# Tuning an antibody Fv against Fructobacillus glutaredoxin

The starting design is an antibody Fv that sits across a helix and neighbouring loops of glutaredoxin from Fructobacillus.

Target sequence: MLKLYTRRTCAECAATKLYLKTKKVDYEEISLDKNPDLYDRFKAEGKKRTPIVESSIGDWLGFSPKKLSEYAQSLS

Starting design: VH: QVQLVQSGAEVKKPGASVKVSCKASGYTDDDQPLHWVRQAPGQGLEWMGYIFMGVDFTKYNEKFKGKATMTSDTSASTAYMELSSLRSDDTAVYYCARESDGLGGLSYWGQGTTVTVSS VL: DIVMTQSPSTLSASVGDRVTITCKASQSIKDFLAWYQQKPGKAPKLLISDASSQQSGVPSRFSGSGSGTEFTLTISSLQPDDFATYFCQQYWQIPSTFGQGTKLEIK

Co-folded model of the target and the binder:
């Protein structure tokens, strides 16, 4: 299942969630605002841009329609 | 390299409307929001909202709902902002701007479009 | 809306001076703050994001600090190119809001 790590007022997070919901793709949302130690770890790894996306086809940062489409197709 | 080029200055009478354009080049696609920010003469900056061009997803500052309408033409890599029922206090420089890699700051700015509303 | 208040509104300084500009938020914004430089007739230029992260290509004399409600932009040794207006911006809450600006003038 795709994991989506989000932060407050993140525009790309909102767009990613809308995309996934519109395509009826399941995902798990993890709020970095409610998990500050986890966010500090991601930042130490150089992962500052949100959403942080972890999936079976690979990981990426930000809103990527290309990657999201690729992921959705992999579920077929 | 992202570049944002805006349409030229506009002079309008009260009650008219205006449509400002922002053409993006160097875009990889529509995966980051394009923001609109205004600056009245001698004043600070006001955030108006953002649009994702490819998915037509918008978010407005409530202050500008009903005044501003943000749209896009993905085939032209161009975002638009239409201001309706113009008043003299709509006189400002209007900027389009983009974040860098989803970081919170606005790293790329258009040159600005001056809209002057005078009787 | 989160109100961002900058101080001072105007600052006079000389080349080589160390200057500090303060931005206060009406509520906690954690580190969701950016600093911009703007020269007359030009678009703002991003200097600092996330309170302390320097933008690529920005001179090292510019630094940002703070979290919560109080933030500072420091210019460690003013250069002639640094005379401009500076704005802070919060993006913790929609609508995003800017401070009113600090004009840095040559003394």
């Amino acid at each position: 299942m795709l994991k989506l790590y989000t932060r407050r007022t993140c525009a790309e997070c909102a767009a990613t969630k809308l995309y996934l919901k519109t395509k009826k793709v399941d995902y798990e949302e993890i709020s970095l605002d409610k998990n500050p130690d986890l966010y500090d770890r991601f930042k130490a790894e150089g992962k500052k841009r949100t959403p942080i996306v972890e999936s079976s086809i690979g990981d990426w940062l930000g809103f990527s329609p290309k990657k999201l489409s690729e992921y959705a197709q992999s579920l077929s | 390299q992202v570049q944002l080029v805006q349409s030229g200055a506009e002079v309008k009478k009260p009650g008219a409307s205006v449509k400002v354009s922002c053409k993006a080049s160097g875009y990889t696609d529509d995966d980051q929001p394009l923001h609109w920010v205004r600056q009245a003469p001698g004043q600070g900056l006001e955030w108006m909202g953002y649009i994702f061009m490819g998915v037509d997803f918008t978010k407005y500052n409530e202050k500008f709902k009903g005044k501003a309408t943000m749209t896009s033409d993905t085939s032209a890599s161009t975002a638009y902002m239409e201001l309706s029922s113009l008043r003299s206090d709509d006189t400002a420089v209007y900027y389009c701007a983009r974040e860098s890699d989803g970081l919170g700051g606005l790293s790329y700015w258009g040159q600005g479009t001056t809209v002057t509303v005078s009787s | 809306d989160i109100v961002m208040t900058q101080s001072p509104s105007t600052l006079s300084a000389s080349v080589g001076d160390r200057v500090t500009i303060t931005c206060k938020a009406s509520q906690s914004i954690k580190d969701f703050l950016a600093w911009y430089q703007q020269k007359p007739g030009k678009a703002p230029k991003l200097l600092i994001s996330d309170a302390s992260s320097q933008q690529s290509g920005v001179p090292s004399r510019f630094s940002g600090s703070g979290s919560g409600t109080e933030f500072t932009l420091t210019i460690s040794s003013l250069q002639p190119d640094d005379f401009a207006t500076y704005f802070c911006q919060q993006y913790w809450q929609i609508p995003s809001t800017f401070g009113q600006g600090t004009k840095l003038e040559i003394k």

Numbering is sequential along each chain and follows no antibody scheme. VH covers the target helix carrying Ala11, Ala14 and Ala15, and reaches target Arg49, Phe63 and Pro65. VL lies along the target loop from Arg7 to Thr9. Every structure and binding effect here is a computed prediction, and nothing is measured. Each round starts from the best design so far.

## The VH face and its surroundings

Round 1: if VH p.Gln32His + VH p.Phe57Asn is made, binding is predicted to be far poorer. Originally VH Gln32, in CDR-H1, rests against target Arg49, while VH Phe57, in CDR-H2, covers target Ala14, Ala15 and Leu18. The variant cannot be placed reliably, so there are no new contacts to read. A polar amide plausibly suits that nonpolar helix face badly, but the two effects cannot be separated. The starting design stays.

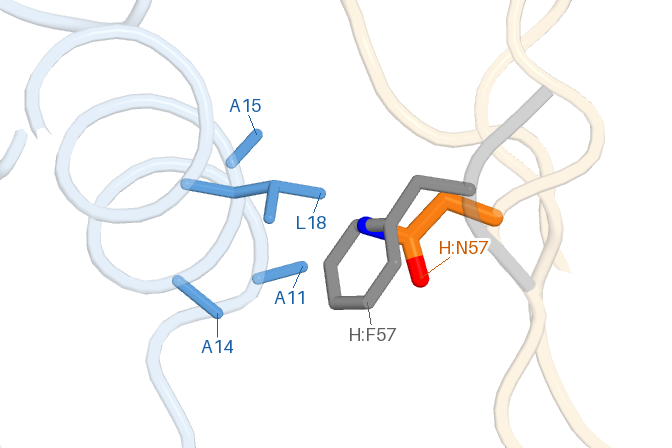
VH p.Phe57Asn beside target Ala11, Ala14, Ala15 and Leu18, with the old side chain gray, the new one orange and target residues blue. In every panel, a dashed line is a polar contact in that particular model; the text goes by what most predictions agree on, which may be fewer bonds.

Round 2: if the binder is given VH p.Phe52Thr + VL p.Asp50Gln, it is expected to bind far worse. VH Phe52, in CDR-H2, touches target Ala11, Ala15, Glu12 and Phe63, and VL Asp50, in CDR-L2, forms a salt bridge with target Arg7. Neutral glutamine cannot supply that charge pairing, which may be part of the trouble. No trustworthy binding arrangement emerges, and the pair is dropped.

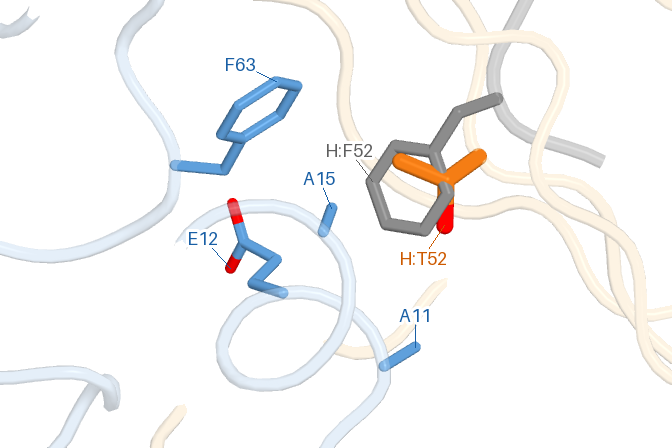
VH p.Phe52Thr with target Ala11, Glu12, Ala15 and Phe63.

Round 3: all told, the VH p.Asp31Tyr variant is modelled as binding more strongly. Both side chains at this CDR-H1 position lie against target Phe63 and Pro65. The partners stay the same, but an aromatic ring probably suits two nonpolar rings better than a carboxylate, which is costly to pull out of water. VH Tyr31 is carried forward.

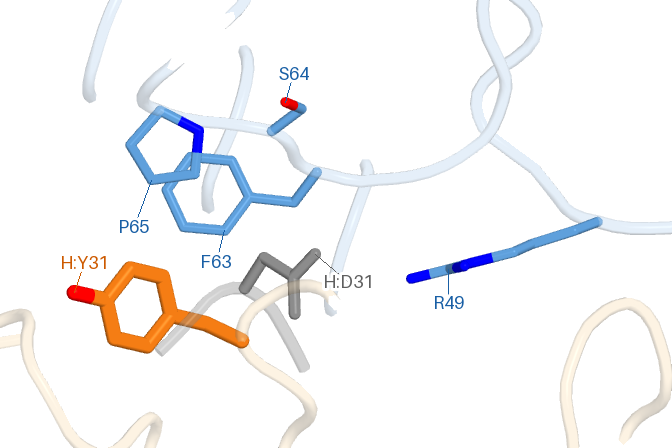
VH p.Asp31Tyr with target Arg49, Phe63, Ser64 and Pro65.

## Around the target's basic loops

Round 4 brings VL p.Phe32Asp + VL p.Tyr91Trp, and predicted binding is far looser. Beforehand, VL Phe32 in CDR-L1 leans on target Arg7 and Arg8, and VL Tyr91 in CDR-L3 hydrogen-bonds through its backbone to target Thr9. Afterwards the docking is too uncertain to interpret. Lost packing or crowding by the larger indole could be responsible. Neither substitution is kept.

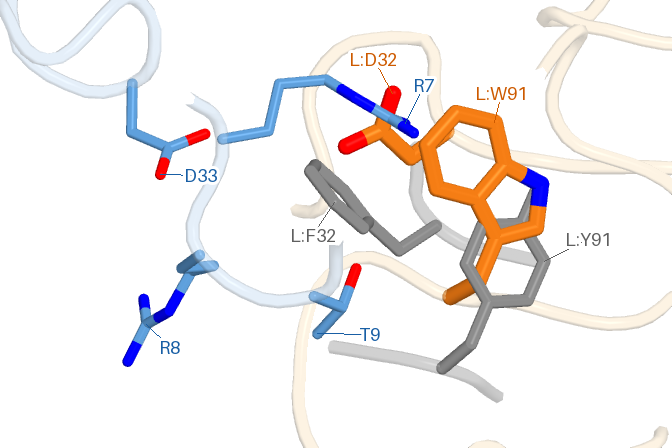
VL p.Phe32Asp + VL p.Tyr91Trp with target Arg7, Arg8, Thr9 and Asp33.

Round 5: predicted affinity for the VH p.Gly102Arg variant goes down. The CDR-H3 glycine only grazes target Lys48 and Arg49, whereas arginine puts a positive charge near that lysine. Neighbouring VH Leu103 gains packing against target Arg7 and Tyr39, plus a backbone-to-backbone hydrogen bond with target Lys48. Repulsion apparently outweighs these additions, and glycine stays.

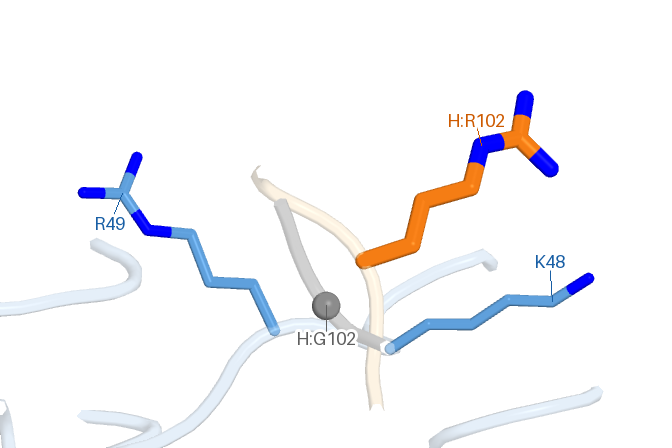
VH p.Gly102Arg with target Lys48 and Arg49.

Round 6: should the binder carry VH p.Tyr50Arg + VL p.Ile94Pro, its computed affinity falls sharply. In CDR-H2, arginine meets target Ala11 as tyrosine does. In CDR-L3, proline all but loses isoleucine's contact with target Thr9. VH Gln32 gains packing and VH Asp101 a backbone hydrogen bond, both with target Arg49, without making up the deficit. A charge against nonpolar surface and a stiffened loop are both suspects, and the pair is discarded.

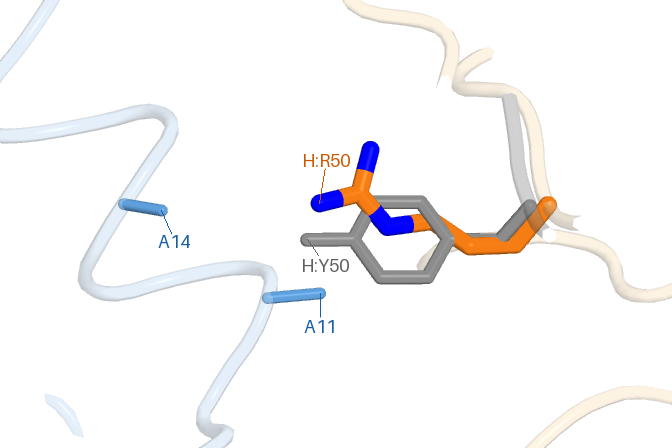
VH p.Tyr50Arg with target Ala11 and Ala14.

Round 7: if VL p.Asp50Asn is made, binding is expected to be poorer. The salt bridge to target Arg7 disappears, asparagine finds no lasting partner, and VH Phe57 loses touch with target Ala15. Asparagine is nearly the same size as aspartate, which suggests that the charge is what counts. VL Asp50 remains.

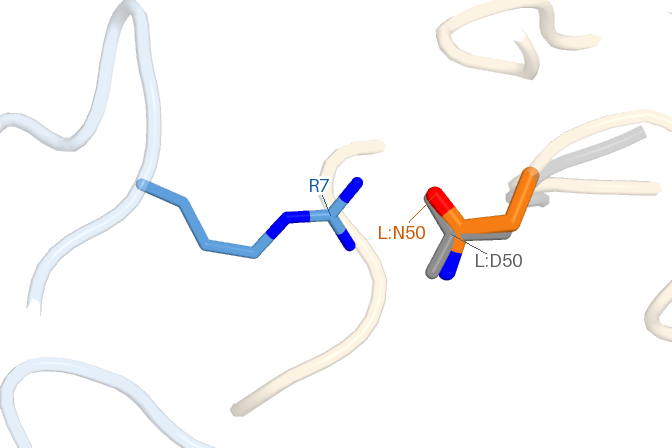
VL p.Asp50Asn with target Arg7.

Round 8: given VH p.Gly102Asp, the binder is predicted to bind much as before. Glycine's glancing contact becomes a backbone-to-backbone hydrogen bond with target Arg49. You might expect an acid to profit from target Lys48 and Arg49, but no salt bridge appears, which may be why nothing is gained. The substitution is not adopted.

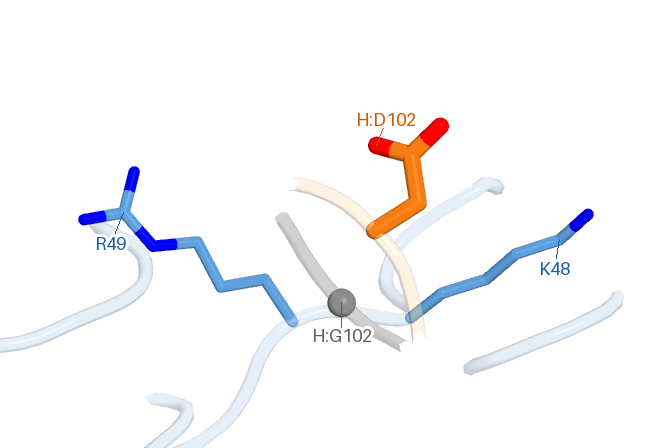
VH p.Gly102Asp with target Lys48 and Arg49.

Round 9: overall, the VH p.Gly102Asn + VL p.Phe32Leu variant is modelled as binding more weakly. Asparagine, like glycine, merely brushes target Lys48 and Arg49. Leucine keeps the contact with target Arg7 but loses target Arg8. A flat ring may serve those arginines better, although the substitutions are not tested separately. Both are left behind.

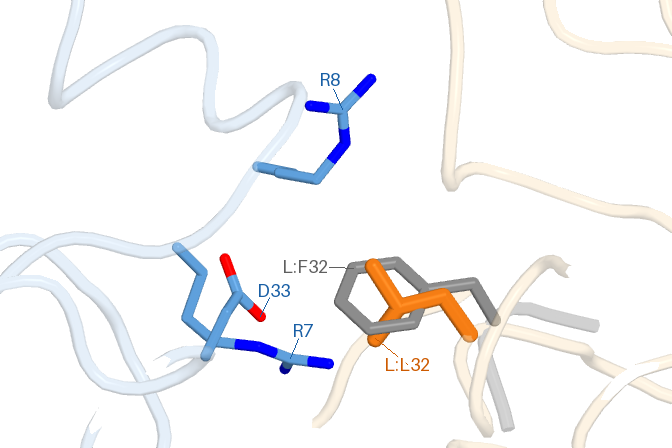
VL p.Phe32Leu with target Arg7, Arg8 and Asp33.

## CDR-L3 and CDR-H1

Round 10: as for VL p.Gln93Asn + VL p.Ile94Ser, predicted binding is looser. VL Gln93 hardly reaches target Arg8 and Thr9, and its replacement makes a hydrogen bond to that arginine. Serine, however, gives up most of isoleucine's packing against target Thr9. The lost packing may be worth more than the new bond, and the pair is rejected.

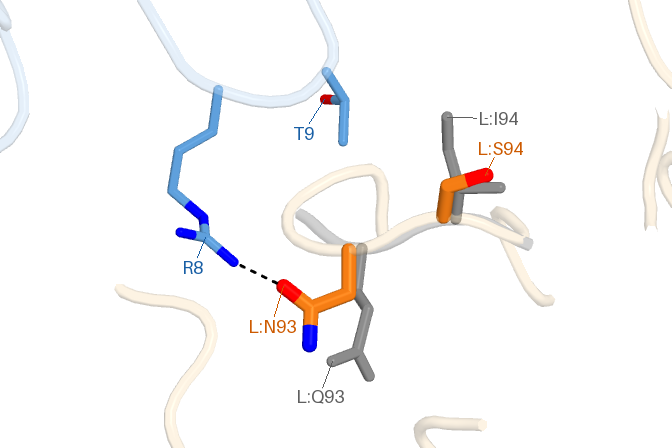
VL p.Gln93Asn + VL p.Ile94Ser with target Arg8 and Thr9.

Round 11: predicted affinity for the VH p.Tyr31Ala variant drops. Alanine still touches target Phe63 but no longer reaches target Pro65. Since tyrosine beats both aspartate and alanine, the site seems to reward a side chain that is broad as well as uncharged. VH Tyr31 stays.

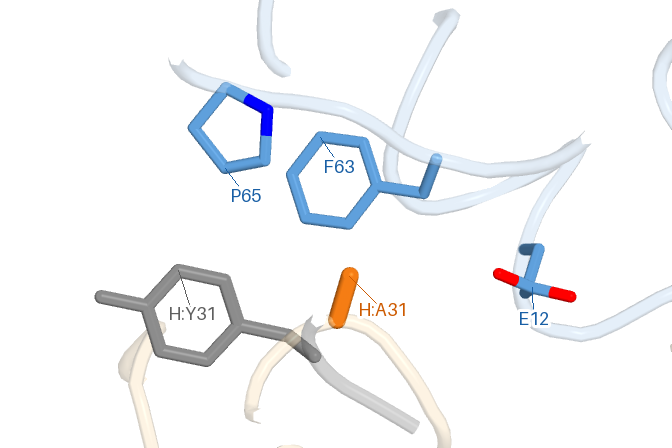
VH p.Tyr31Ala with target Glu12, Phe63 and Pro65.

Round 12: should the binder carry VH p.Gln32Arg + VL p.Ile94Tyr, its affinity is expected to rise. Tyrosine preserves the packing against target Thr9 and adds a hydrogen bond to that residue's backbone. VH Gln32, by now only skimming target Glu12 and Arg49, becomes an arginine that lies against target Arg49 despite their like charges. The tyrosine offers the easier explanation, but the gain belongs to the pair, and both enter the best design so far.

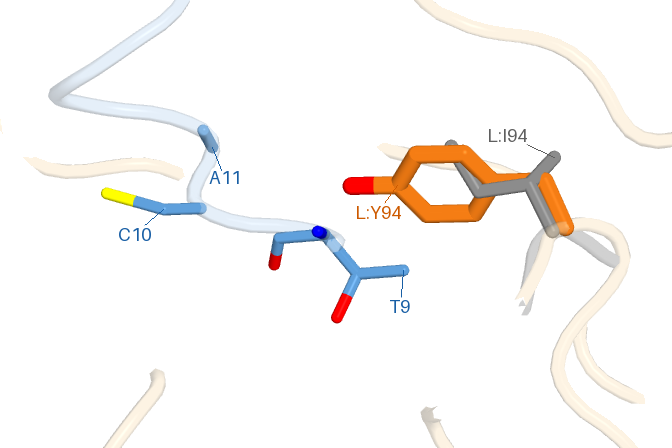
VL p.Ile94Tyr with target Thr9, Cys10 and Ala11.

## The alanine-rich helix and the loop before it

Round 13: if VH p.Phe57Leu is made, binding is predicted to be better. Leucine holds on to target Ala14 and Ala15 while letting go of target Leu18, and VH Val55 now also meets target Ala15. A smaller nonpolar side chain perhaps lets CDR-H2 settle more snugly on the helix. VH Leu57 is carried forward.

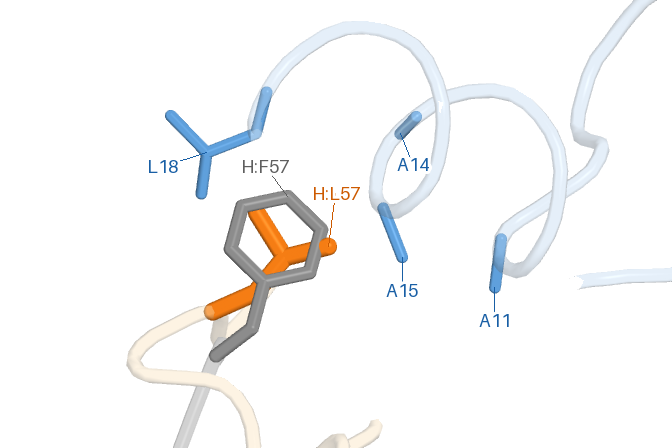
VH p.Phe57Leu with target Ala11, Ala14, Ala15 and Leu18.

Round 14: if the binder is given VL p.Tyr91Arg, it is expected to bind about as well as before. The hydrogen bond to target Thr9 survives. It comes from the binder's backbone, which probably explains why such a different side chain is tolerated. Tyrosine is retained.

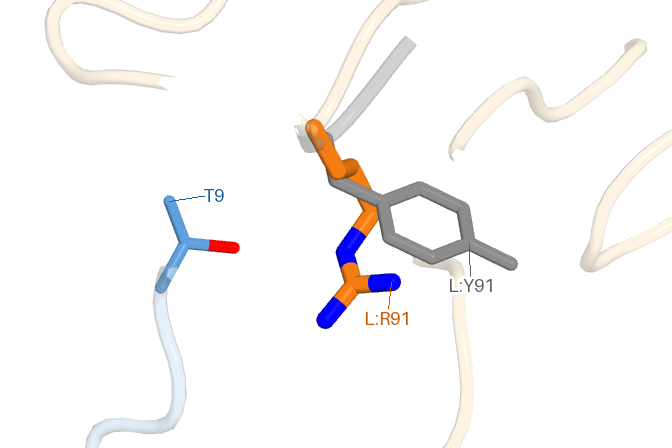
VL p.Tyr91Arg with target Thr9.

Round 15: all told, the VH p.Phe52Asn variant has roughly unchanged computed affinity. Asparagine still contacts target Ala11 and Ala15, loses target Glu12 and Phe63, and hydrogen-bonds to the backbone of target Ala11. Nearby, VH Pro33 picks up target Glu12 and VH Leu57 picks up target Leu18, while VH Val55 loses target Ala15. These exchanges seem to cancel, and phenylalanine stays.

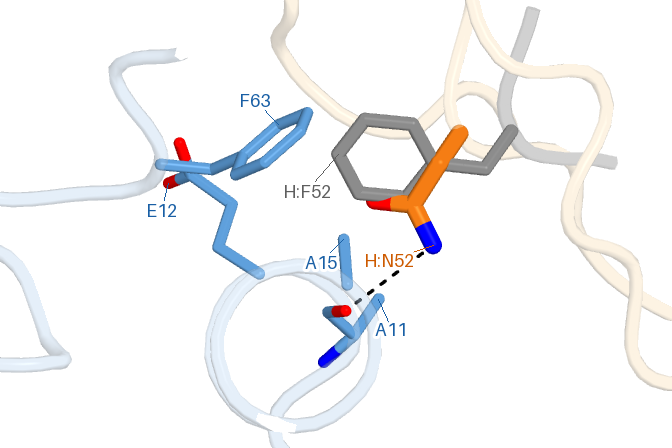
VH p.Phe52Asn with target Ala11, Glu12, Ala15 and Phe63.

Round 16: with VH p.Leu57Asp on this binder, modelled binding is looser. Where leucine covers target Ala14 and Ala15, aspartate makes no stable contact, and VH Val55 also slips off target Ala15. Methyl groups presumably give a carboxylate nothing in return for shedding water. Leucine is kept.

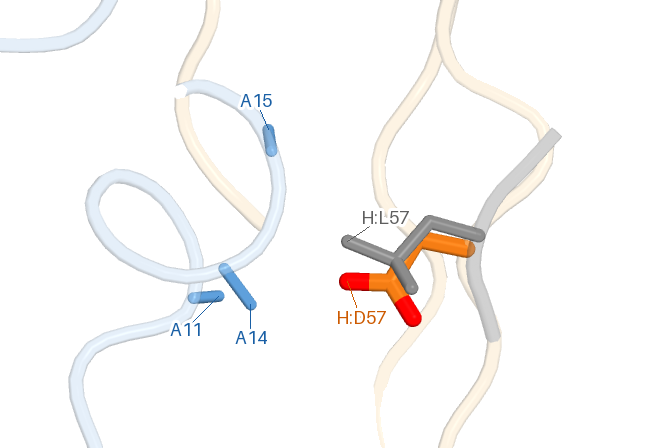
VH p.Leu57Asp with target Ala11, Ala14 and Ala15.

## The whole interface

The best design overall comes from round 13 and carries VH p.Asp31Tyr + VH p.Gln32Arg + VH p.Phe57Leu + VL p.Ile94Tyr. It is predicted to bind far better than the start, with a confidently modelled interface.

Final design: VH: QVQLVQSGAEVKKPGASVKVSCKASGYTDDYRPLHWVRQAPGQGLEWMGYIFMGVDLTKYNEKFKGKATMTSDTSASTAYMELSSLRSDDTAVYYCARESDGLGGLSYWGQGTTVTVSS VL: DIVMTQSPSTLSASVGDRVTITCKASQSIKDFLAWYQQKPGKAPKLLISDASSQQSGVPSRFSGSGSGTEFTLTISSLQPDDFATYFCQQYWQYPSTFGQGTKLEIK

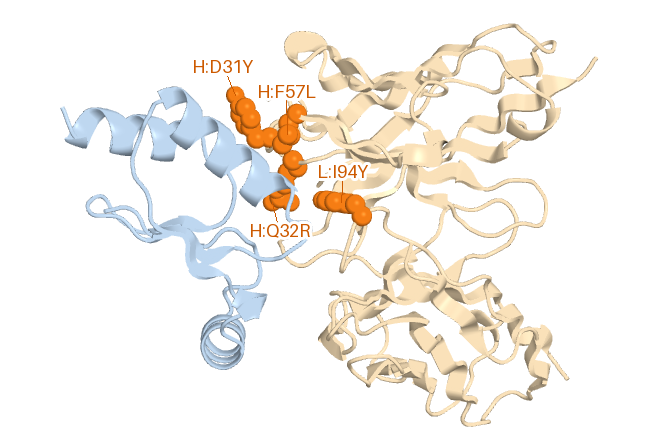
The final complex, with the target pale blue, the binder pale orange and side chains that differ from the start as orange spheres.

On the VH side, the predictions favor nonpolar packing of the proper size: an aromatic at VH 31 over target Phe63 and Pro65, and leucine at VH 57 over target Ala14 and Ala15. VH 52 accepts either phenylalanine or a hydrogen-bonding asparagine.

On the VL side, they favor an acid at VL 50 facing target Arg7. Paired substitutions suggest, less firmly, keeping the ring at VL 32 and placing tyrosine at VL 94 against target Thr9, the latter tested only alongside VH Arg32. VL 91 and VL 92 hold the same target loop through their backbones, and VL 91 takes tyrosine or arginine.

The predictions argue against aspartate on the nonpolar patches, shrinking VH 31, neutralizing VL 50, and arginine at VH 102 beside target Lys48. They also suggest weighing any new hydrogen bond against the packing given up to make it.